Q: The target is bacterial small ribosomal subunit protein bS6: MRRYETILIVRPNVGDDDIAAIVERLSAIITNDSGTVIRVDRWGLKKLAYLIKKENQGNYVYVDYAGQPAAVTELERILRIDDRVLKYMTVKQADDCDPVALLAEAAAKQSAATAEAVAPIDEDAEPTEEMETDSE

The starting antibody Fv, numbered sequentially along its heavy (H:) and light (L:) chains, is: VH: EVKLEESGGGLVQPGGSMKLSCAASGFDIDKNPMDWVRQSPEKGLEWVAEITNIKNILAIHYAESVKGRFTVSRDDSKSSVYLQMNSLRAEDTGIYYCSGVYSGYWGQGTLVTVSA VL: QVVLTQSPGIMSASPGEKVTITCSASSSVLLMYWFQQKPGTSPKLWIYSTSNLVSGVPARFRGSGSGTSYSLTISRMEAEDAATYYCQQIFYMPHTFGGGTKLEIK

In silico complex, binder last:
Amino acid sequence: MRRYETILIVRPNVGDDDIAAIVERLSAIITNDSGTVIRVDRWGLKKLAYLIKKENQGNYVYVDYAGQPAAVTELERILRIDDRVLKYMTVKQADDCDPVALLAEAAAKQSAATAEAVAPIDEDAEPTEEMETDSE
Amino acid sequence: EVKLEESGGGLVQPGGSMKLSCAASGFDIDKNPMDWVRQSPEKGLEWVAEITNIKNILAIHYAESVKGRFTVSRDDSKSSVYLQMNSLRAEDTGIYYCSGVYSGYWGQGTLVTVSA
Amino acid sequence: QVVLTQSPGIMSASPGEKVTITCSASSSVLLMYWFQQKPGTSPKLWIYSTSNLVSGVPARFRGSGSGTSYSLTISRMEAEDAATYYCQQIFYMPHTFGGGTKLEIK
């Protein structure tokens, strides 16, 4: 299991029920692959730094979860093809900065890997700045 | 070891101002949501504000009862989160907690008393 | 905003009794979070994402529910379980807590 954060930006005029349905579908993808949704937070409508698909605002939704890479691939596939989604991005969180004991398994596994490897810290993972605007 | 420590509480008159601080150690406040939660006998636990920064997206949210009066901020170099409270009212009286990492960690709290 | 109503507000249980505390939400909230607080201390996260016990929480605790109806259950009451329990939702802004359930030992 790995720890991920996904932010999705939904078109400003999409209603609360439709946003909830998107979130429920993402949650199901995660839990169906033996993952755990830690929190889902609806940050609400925010101004965008630049236009995305001609919108200057978007509804932000934050999802924090533990899962396998296959679940991330599938949830990003679903977000990519949904016309209501302006943008999404996923970040793999570094386990050595996770003080919450409820994910101790992931942290212990990550710490063991770090002690064995000389690899760079996950902080070097390139931010997923995907300009994937799924055109319809 | 994760530790959160609040400070800055005390007695203040209605309409006054006060700034609370939360010093964090043992985790990166830049990568974790940080919350202010208050507690009073009348209202129990009441969420006040959250500050989160993920991939250069700063997300700050307030309870309706404090919007326009309270401002949350952070200083990553000091590993600290702040709550600036203005136009204080009697109903703002309570113990103010800083919590972090999905409310998995809480400080000891700092008492704010708003009384004439 | 989403209102969480906990029931009962206060209750007593003898050692070994099954305890159930409920949290009813005014709207569907996807997940529920539970906190334990003892007098003179800060709240502690006890159950996250409806049913997951925080590390160190005794196995006699169980969280369950969906939609608008959630519960915390203790299969057999222990003296150390006497505390106030709060539910919380964070799916909608503003985040909201329940009013608390004070659980006492007989």

All structures and binding effects here are computed, not measured. What does L:F91V in CDR-L3 do?

A: It is expected to reduce affinity, so the starting design stays. L:Phe91 rests against target Ala20, Val23, Val40 and Arg42. Valine may be too short to span that largely nonpolar patch, though the variant cannot be placed reliably.

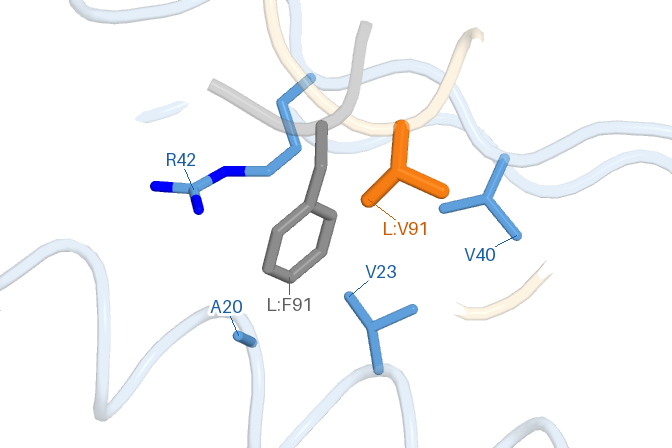
L:F91V, old side chain gray and new orange, with target Ala20, Val23, Val40 and Arg42 in blue. Each close-up shows one of several predicted models, with close polar atoms joined by dashes; the text follows the consensus of the predictions, so the two can differ.

Q: What about L:Y48T in the framework?

A: The modelled interaction gets much weaker, and tyrosine stays. L:Tyr48 only grazes target Thr36, and the variant has no dependable pose, so the contacts leave this loss unexplained.

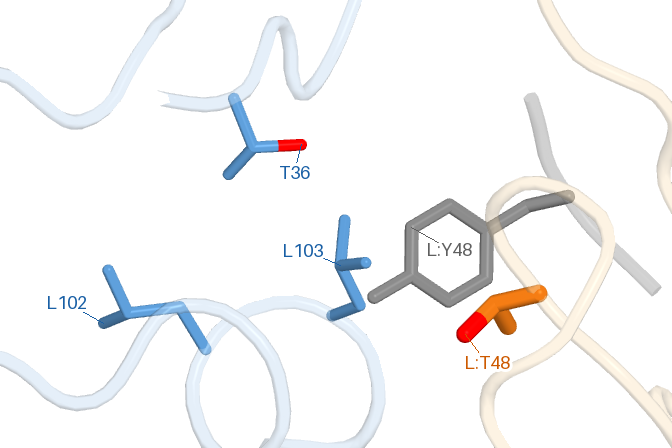
L:Y48T with target Thr36, Leu102 and Leu103.

Q: How does L:F91Y fare?

A: It is predicted to bind far more tightly and becomes the best design so far. Tyrosine leaves target Ala20 and Val23, keeps Val40 and Arg42, and forms a backbone-to-backbone hydrogen bond with Arg42. As the binder shifts, H:Asn32 bonds to target Arg3 and H:Ile54 reaches target Val91. The benefit may come from this repositioning more than from the hydroxyl's own contacts.

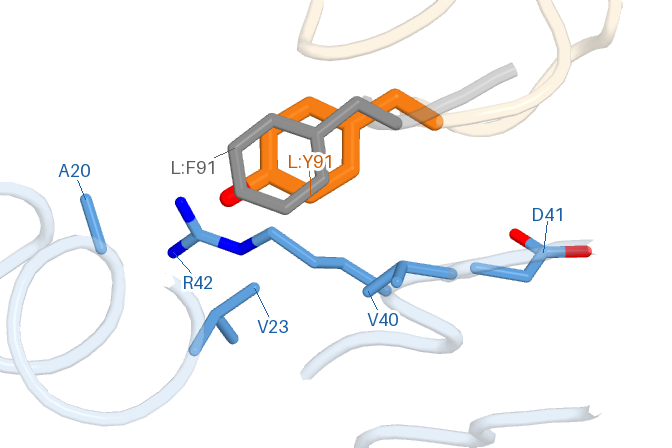
L:F91Y with target Ala20, Val23, Val40, Asp41 and Arg42.

Q: On that background, what does L:S55F/L:Y91K do?

A: A large drop in affinity is predicted, so both are discarded. L:Ser55 in CDR-L2 touches target Ala104, while L:Tyr91 lies against target Val40 and Arg42. Phenylalanine could crowd the first site and lysine could repel the arginine, but the pose is uncertain and the effects cannot be separated.

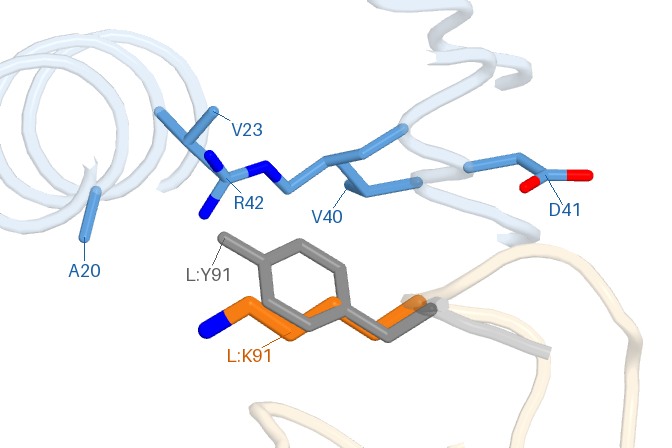
L:Y91K, overlaid on the earlier pose, with target Val40, Asp41 and Arg42.

Q: And L:M93F in CDR-L3?

A: Predicted binding weakens, so methionine stays. Phenylalanine keeps the contact with target Trp43 and adds Asp41, but the binder moves. H:Ile57 trades target Ile7 and Met89 for Trp43, and H:His61 loses its hydrogen bond to target Lys46. Those losses may outweigh the added packing.

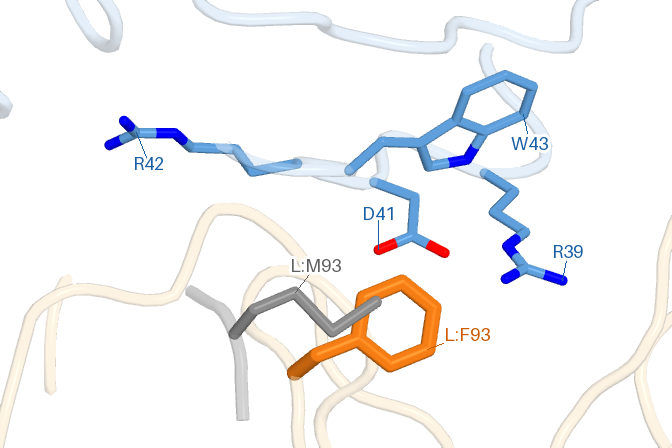
L:M93F with target Arg39, Asp41, Arg42 and Trp43.

Q: What happens with H:K31Q/H:I54H, in CDR-H1 and CDR-H2?

A: The pair is expected to reduce affinity and is dropped. H:Gln31 touches target Cys97 but lacks the lysine's backbone hydrogen bond to target Arg3. H:His54 bonds to target Glu5 and meets Trp43 and Tyr62, giving up isoleucine's contacts with target Ile7 and Val91. Lost nonpolar packing is plausible, though either mutation could be responsible.

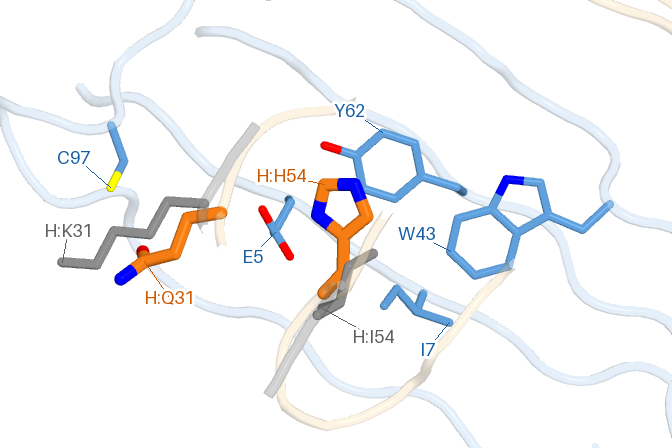
H:K31Q/H:I54H, old binder overlaid on the new pose, with target Glu5, Ile7, Trp43, Tyr62 and Cys97.

Q: What about H:L58T/L:S49V, in CDR-H2 and CDR-L2?

A: This variant is predicted to bind much more weakly and is set aside. Neither residue at H:58 touches the target consistently. L:Ser49 hydrogen-bonds to the backbone of target Val37 and Ile38, whereas valine only leans on them. That suggests a cause, without isolating it.

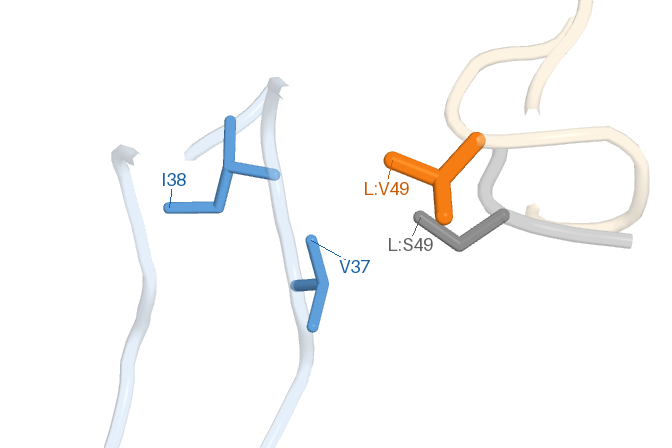
L:S49V with target Val37 and Ile38.

Q: How does L:Y48S compare?

A: Computed affinity falls sharply, so tyrosine remains. In the best design so far, its ring covers target Val100 and Leu103, while serine reaches only Leu103. The binder also shifts, losing heavy-chain contacts with target Arg3, Glu5 and Val91. The large ring may help brace the whole pose.

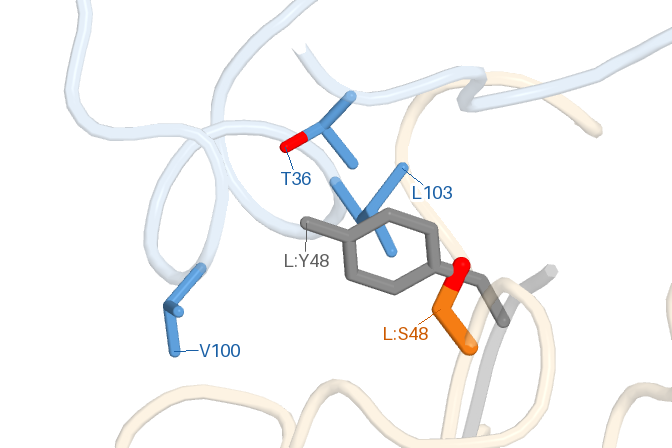
L:Y48S with target Thr36, Val100 and Leu103.

Q: What does L:I90T/L:Y91L do in CDR-L3?

A: Predicted affinity is about unchanged, and the pair is not kept. Despite a shifted pose, L:Thr90 touches target Arg39 as isoleucine does, and L:Leu91 preserves the packing against target Val40 and Arg42, along with the backbone bond.

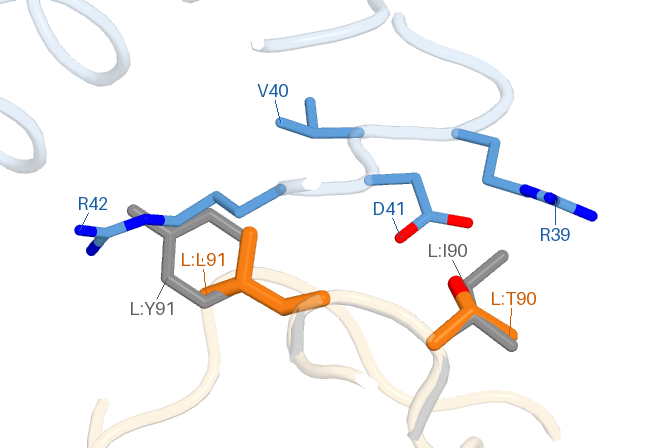
L:I90T/L:Y91L, old binder overlaid on the new pose, with target Arg39 through Arg42.

Q: And L:I90T alone?

A: It is expected to enhance affinity and is carried forward. Threonine still touches target Arg39 and adds a hydrogen bond to Asp41, although L:Tyr92 loses its bond to target Arg42. A small hydroxyl side chain seems suited to this charged spot. The comparison with the previous trial also favors tyrosine over leucine at L:91.

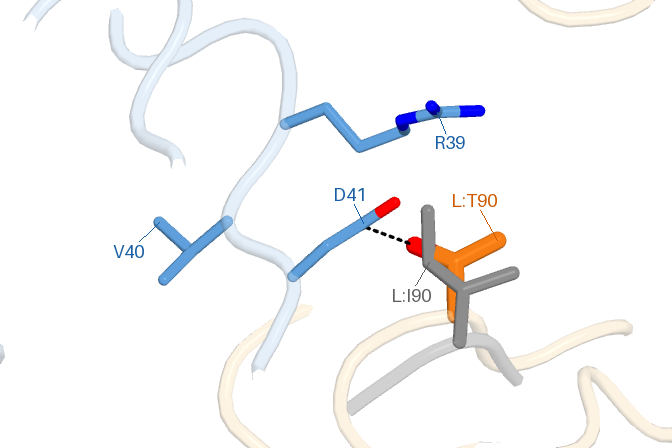
L:I90T with target Arg39, Val40 and Asp41.

Q: What comes of H:T52R in CDR-H2?

A: The modelled interaction is about as strong as before, so threonine stays. It just brushes target Trp43, whereas arginine forms salt bridges with target Glu5 and Asp64 and a hydrogen bond with Tyr62. However, arginine also approaches target Arg3 and Arg39, and repulsion may cancel the gain.

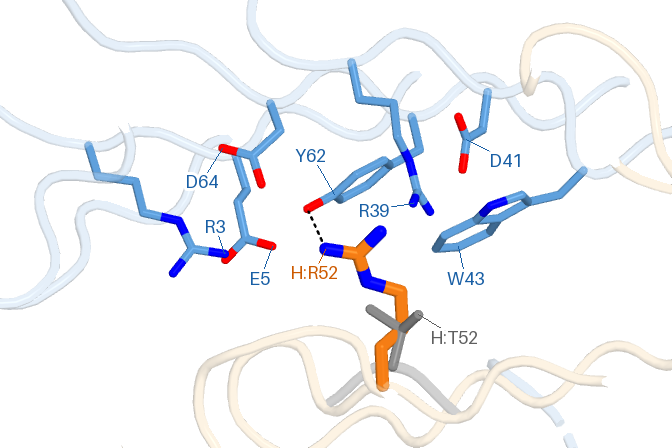
H:T52R, old binder overlaid on the new pose, with target Arg3, Glu5, Arg39, Tyr62 and Asp64.

Q: What does L:S49V do by itself?

A: It is expected to reduce affinity greatly and is rejected. Valine touches target Ile38 but has no hydroxyl to replace serine's bonds to the Val37 and Ile38 backbone. This mutation could therefore account for the earlier paired loss.

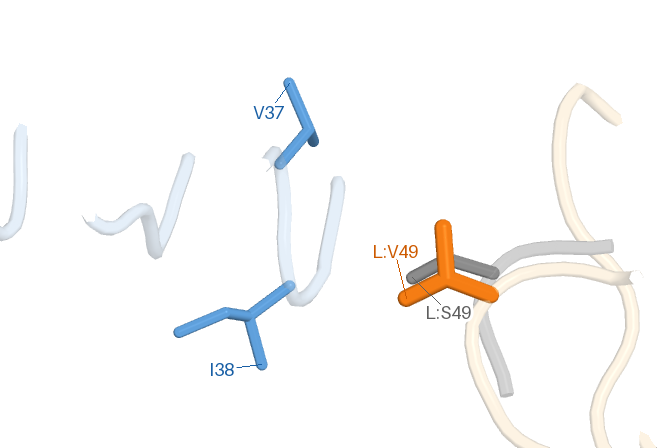
L:S49V with target Val37 and Ile38.

Q: And a larger residue there, L:S49F?

A: The modelled interaction again gets far weaker, and serine stays. The ring lies against target Thr36 and Val37 without the backbone bonds, and L:Thr90 loses its bond to target Asp41. Packing appears a poor substitute here.

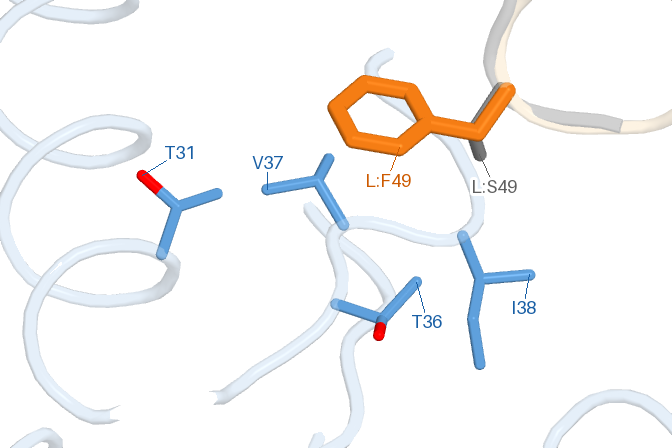
L:S49F with target Thr31, Thr36, Val37 and Ile38.

Q: How about H:Y102T/L:L30F, in CDR-H3 and CDR-L1?

A: The variant is predicted to bind more tightly and becomes the best design so far. H:Thr102 keeps target Ile38 and Arg39 but gives up tyrosine's hydrogen bonds to Arg3, Tyr62 and Asp64. L:Phe30 retains leucine's contacts with target Val23 and Val40 and extends along the helix to Glu24 and Ser27. H:Val101 also gains target Pro99. Broader packing may explain the gain, but neither mutation can be credited alone.

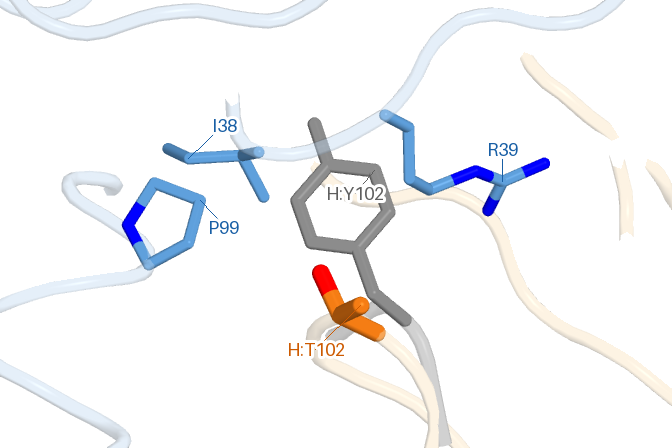
H:Y102T, old binder overlaid on the new pose, with target Ile38, Arg39 and Pro99.

Q: What does L:S49F do on this background?

A: Predicted binding is much weaker, so serine is retained. Phenylalanine touches target Val37 and forfeits the backbone hydrogen bonds. New heavy-chain contacts with target Glu5, Ile7 and Gln93 apparently cannot compensate.

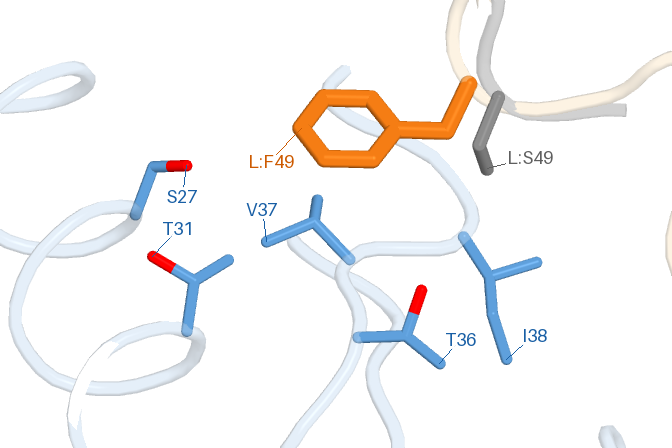
L:S49F with target Ser27, Thr31, Thr36, Val37 and Ile38.

Q: And H:F27H/H:Y105N, in CDR-H1 and CDR-H3?

A: Expected affinity hardly changes, and neither is adopted. H:Phe27 skims target Leu102, while H:Tyr105 packs against target Leu102 and Ala106 and bonds to their backbone. Neither replacement holds a steady contact, and the contacts do not explain why that costs so little.

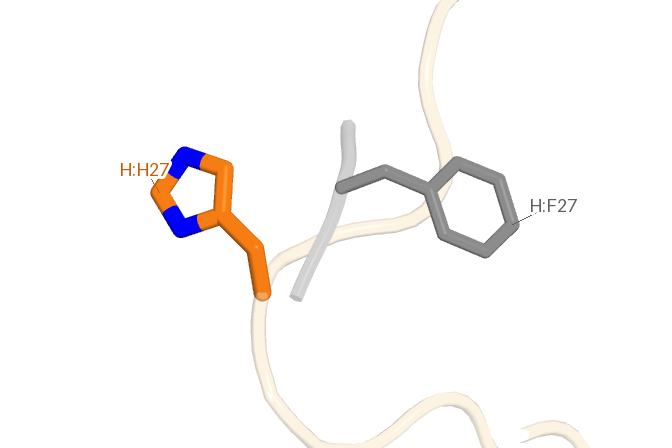
H:F27H, old binder overlaid on the new pose, with no target residue near enough to draw.

Q: Which design ranks best overall?

A: The one carrying H:Y102T/L:L30F/L:I90T/L:F91Y, which has a confidently modelled interface and is predicted to bind far more tightly than the start: VH: EVKLEESGGGLVQPGGSMKLSCAASGFDIDKNPMDWVRQSPEKGLEWVAEITNIKNILAIHYAESVKGRFTVSRDDSKSSVYLQMNSLRAEDTGIYYCSGVTSGYWGQGTLVTVSA VL: QVVLTQSPGIMSASPGEKVTITCSASSSVFLMYWFQQKPGTSPKLWIYSTSNLVSGVPARFRGSGSGTSYSLTISRMEAEDAATYYCQQTYYMPHTFGGGTKLEIK

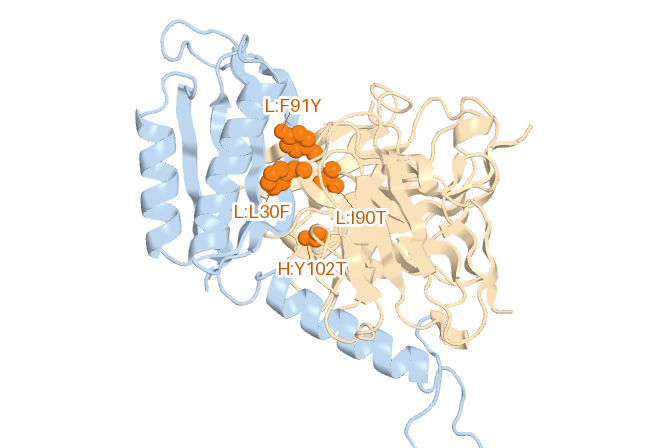
The final complex, target pale blue and binder pale orange, with side chains differing from the start as orange spheres.

Q: What does this target want from a binder?

A: The predictions favor hydrogen bonds along the target strand from Val37 to Arg42: serine at L:49 for the backbone, threonine at L:90 for Asp41, and tyrosine at L:91 for packing and backbone pairing at Arg42. They also favor tyrosine at L:48 against target Leu103 and, as a pair, L:Phe30 on the target helix with H:Thr102 beside target Ile38 and Arg39. Around target Trp43, they support keeping L:Met93 and, less certainly, H:Ile54.

They argue against nonpolar residues at L:49, small ones at L:48, valine at L:91 and phenylalanine at L:93. Extra salt bridges beside like charges, as with H:Arg52, bring no predicted advantage.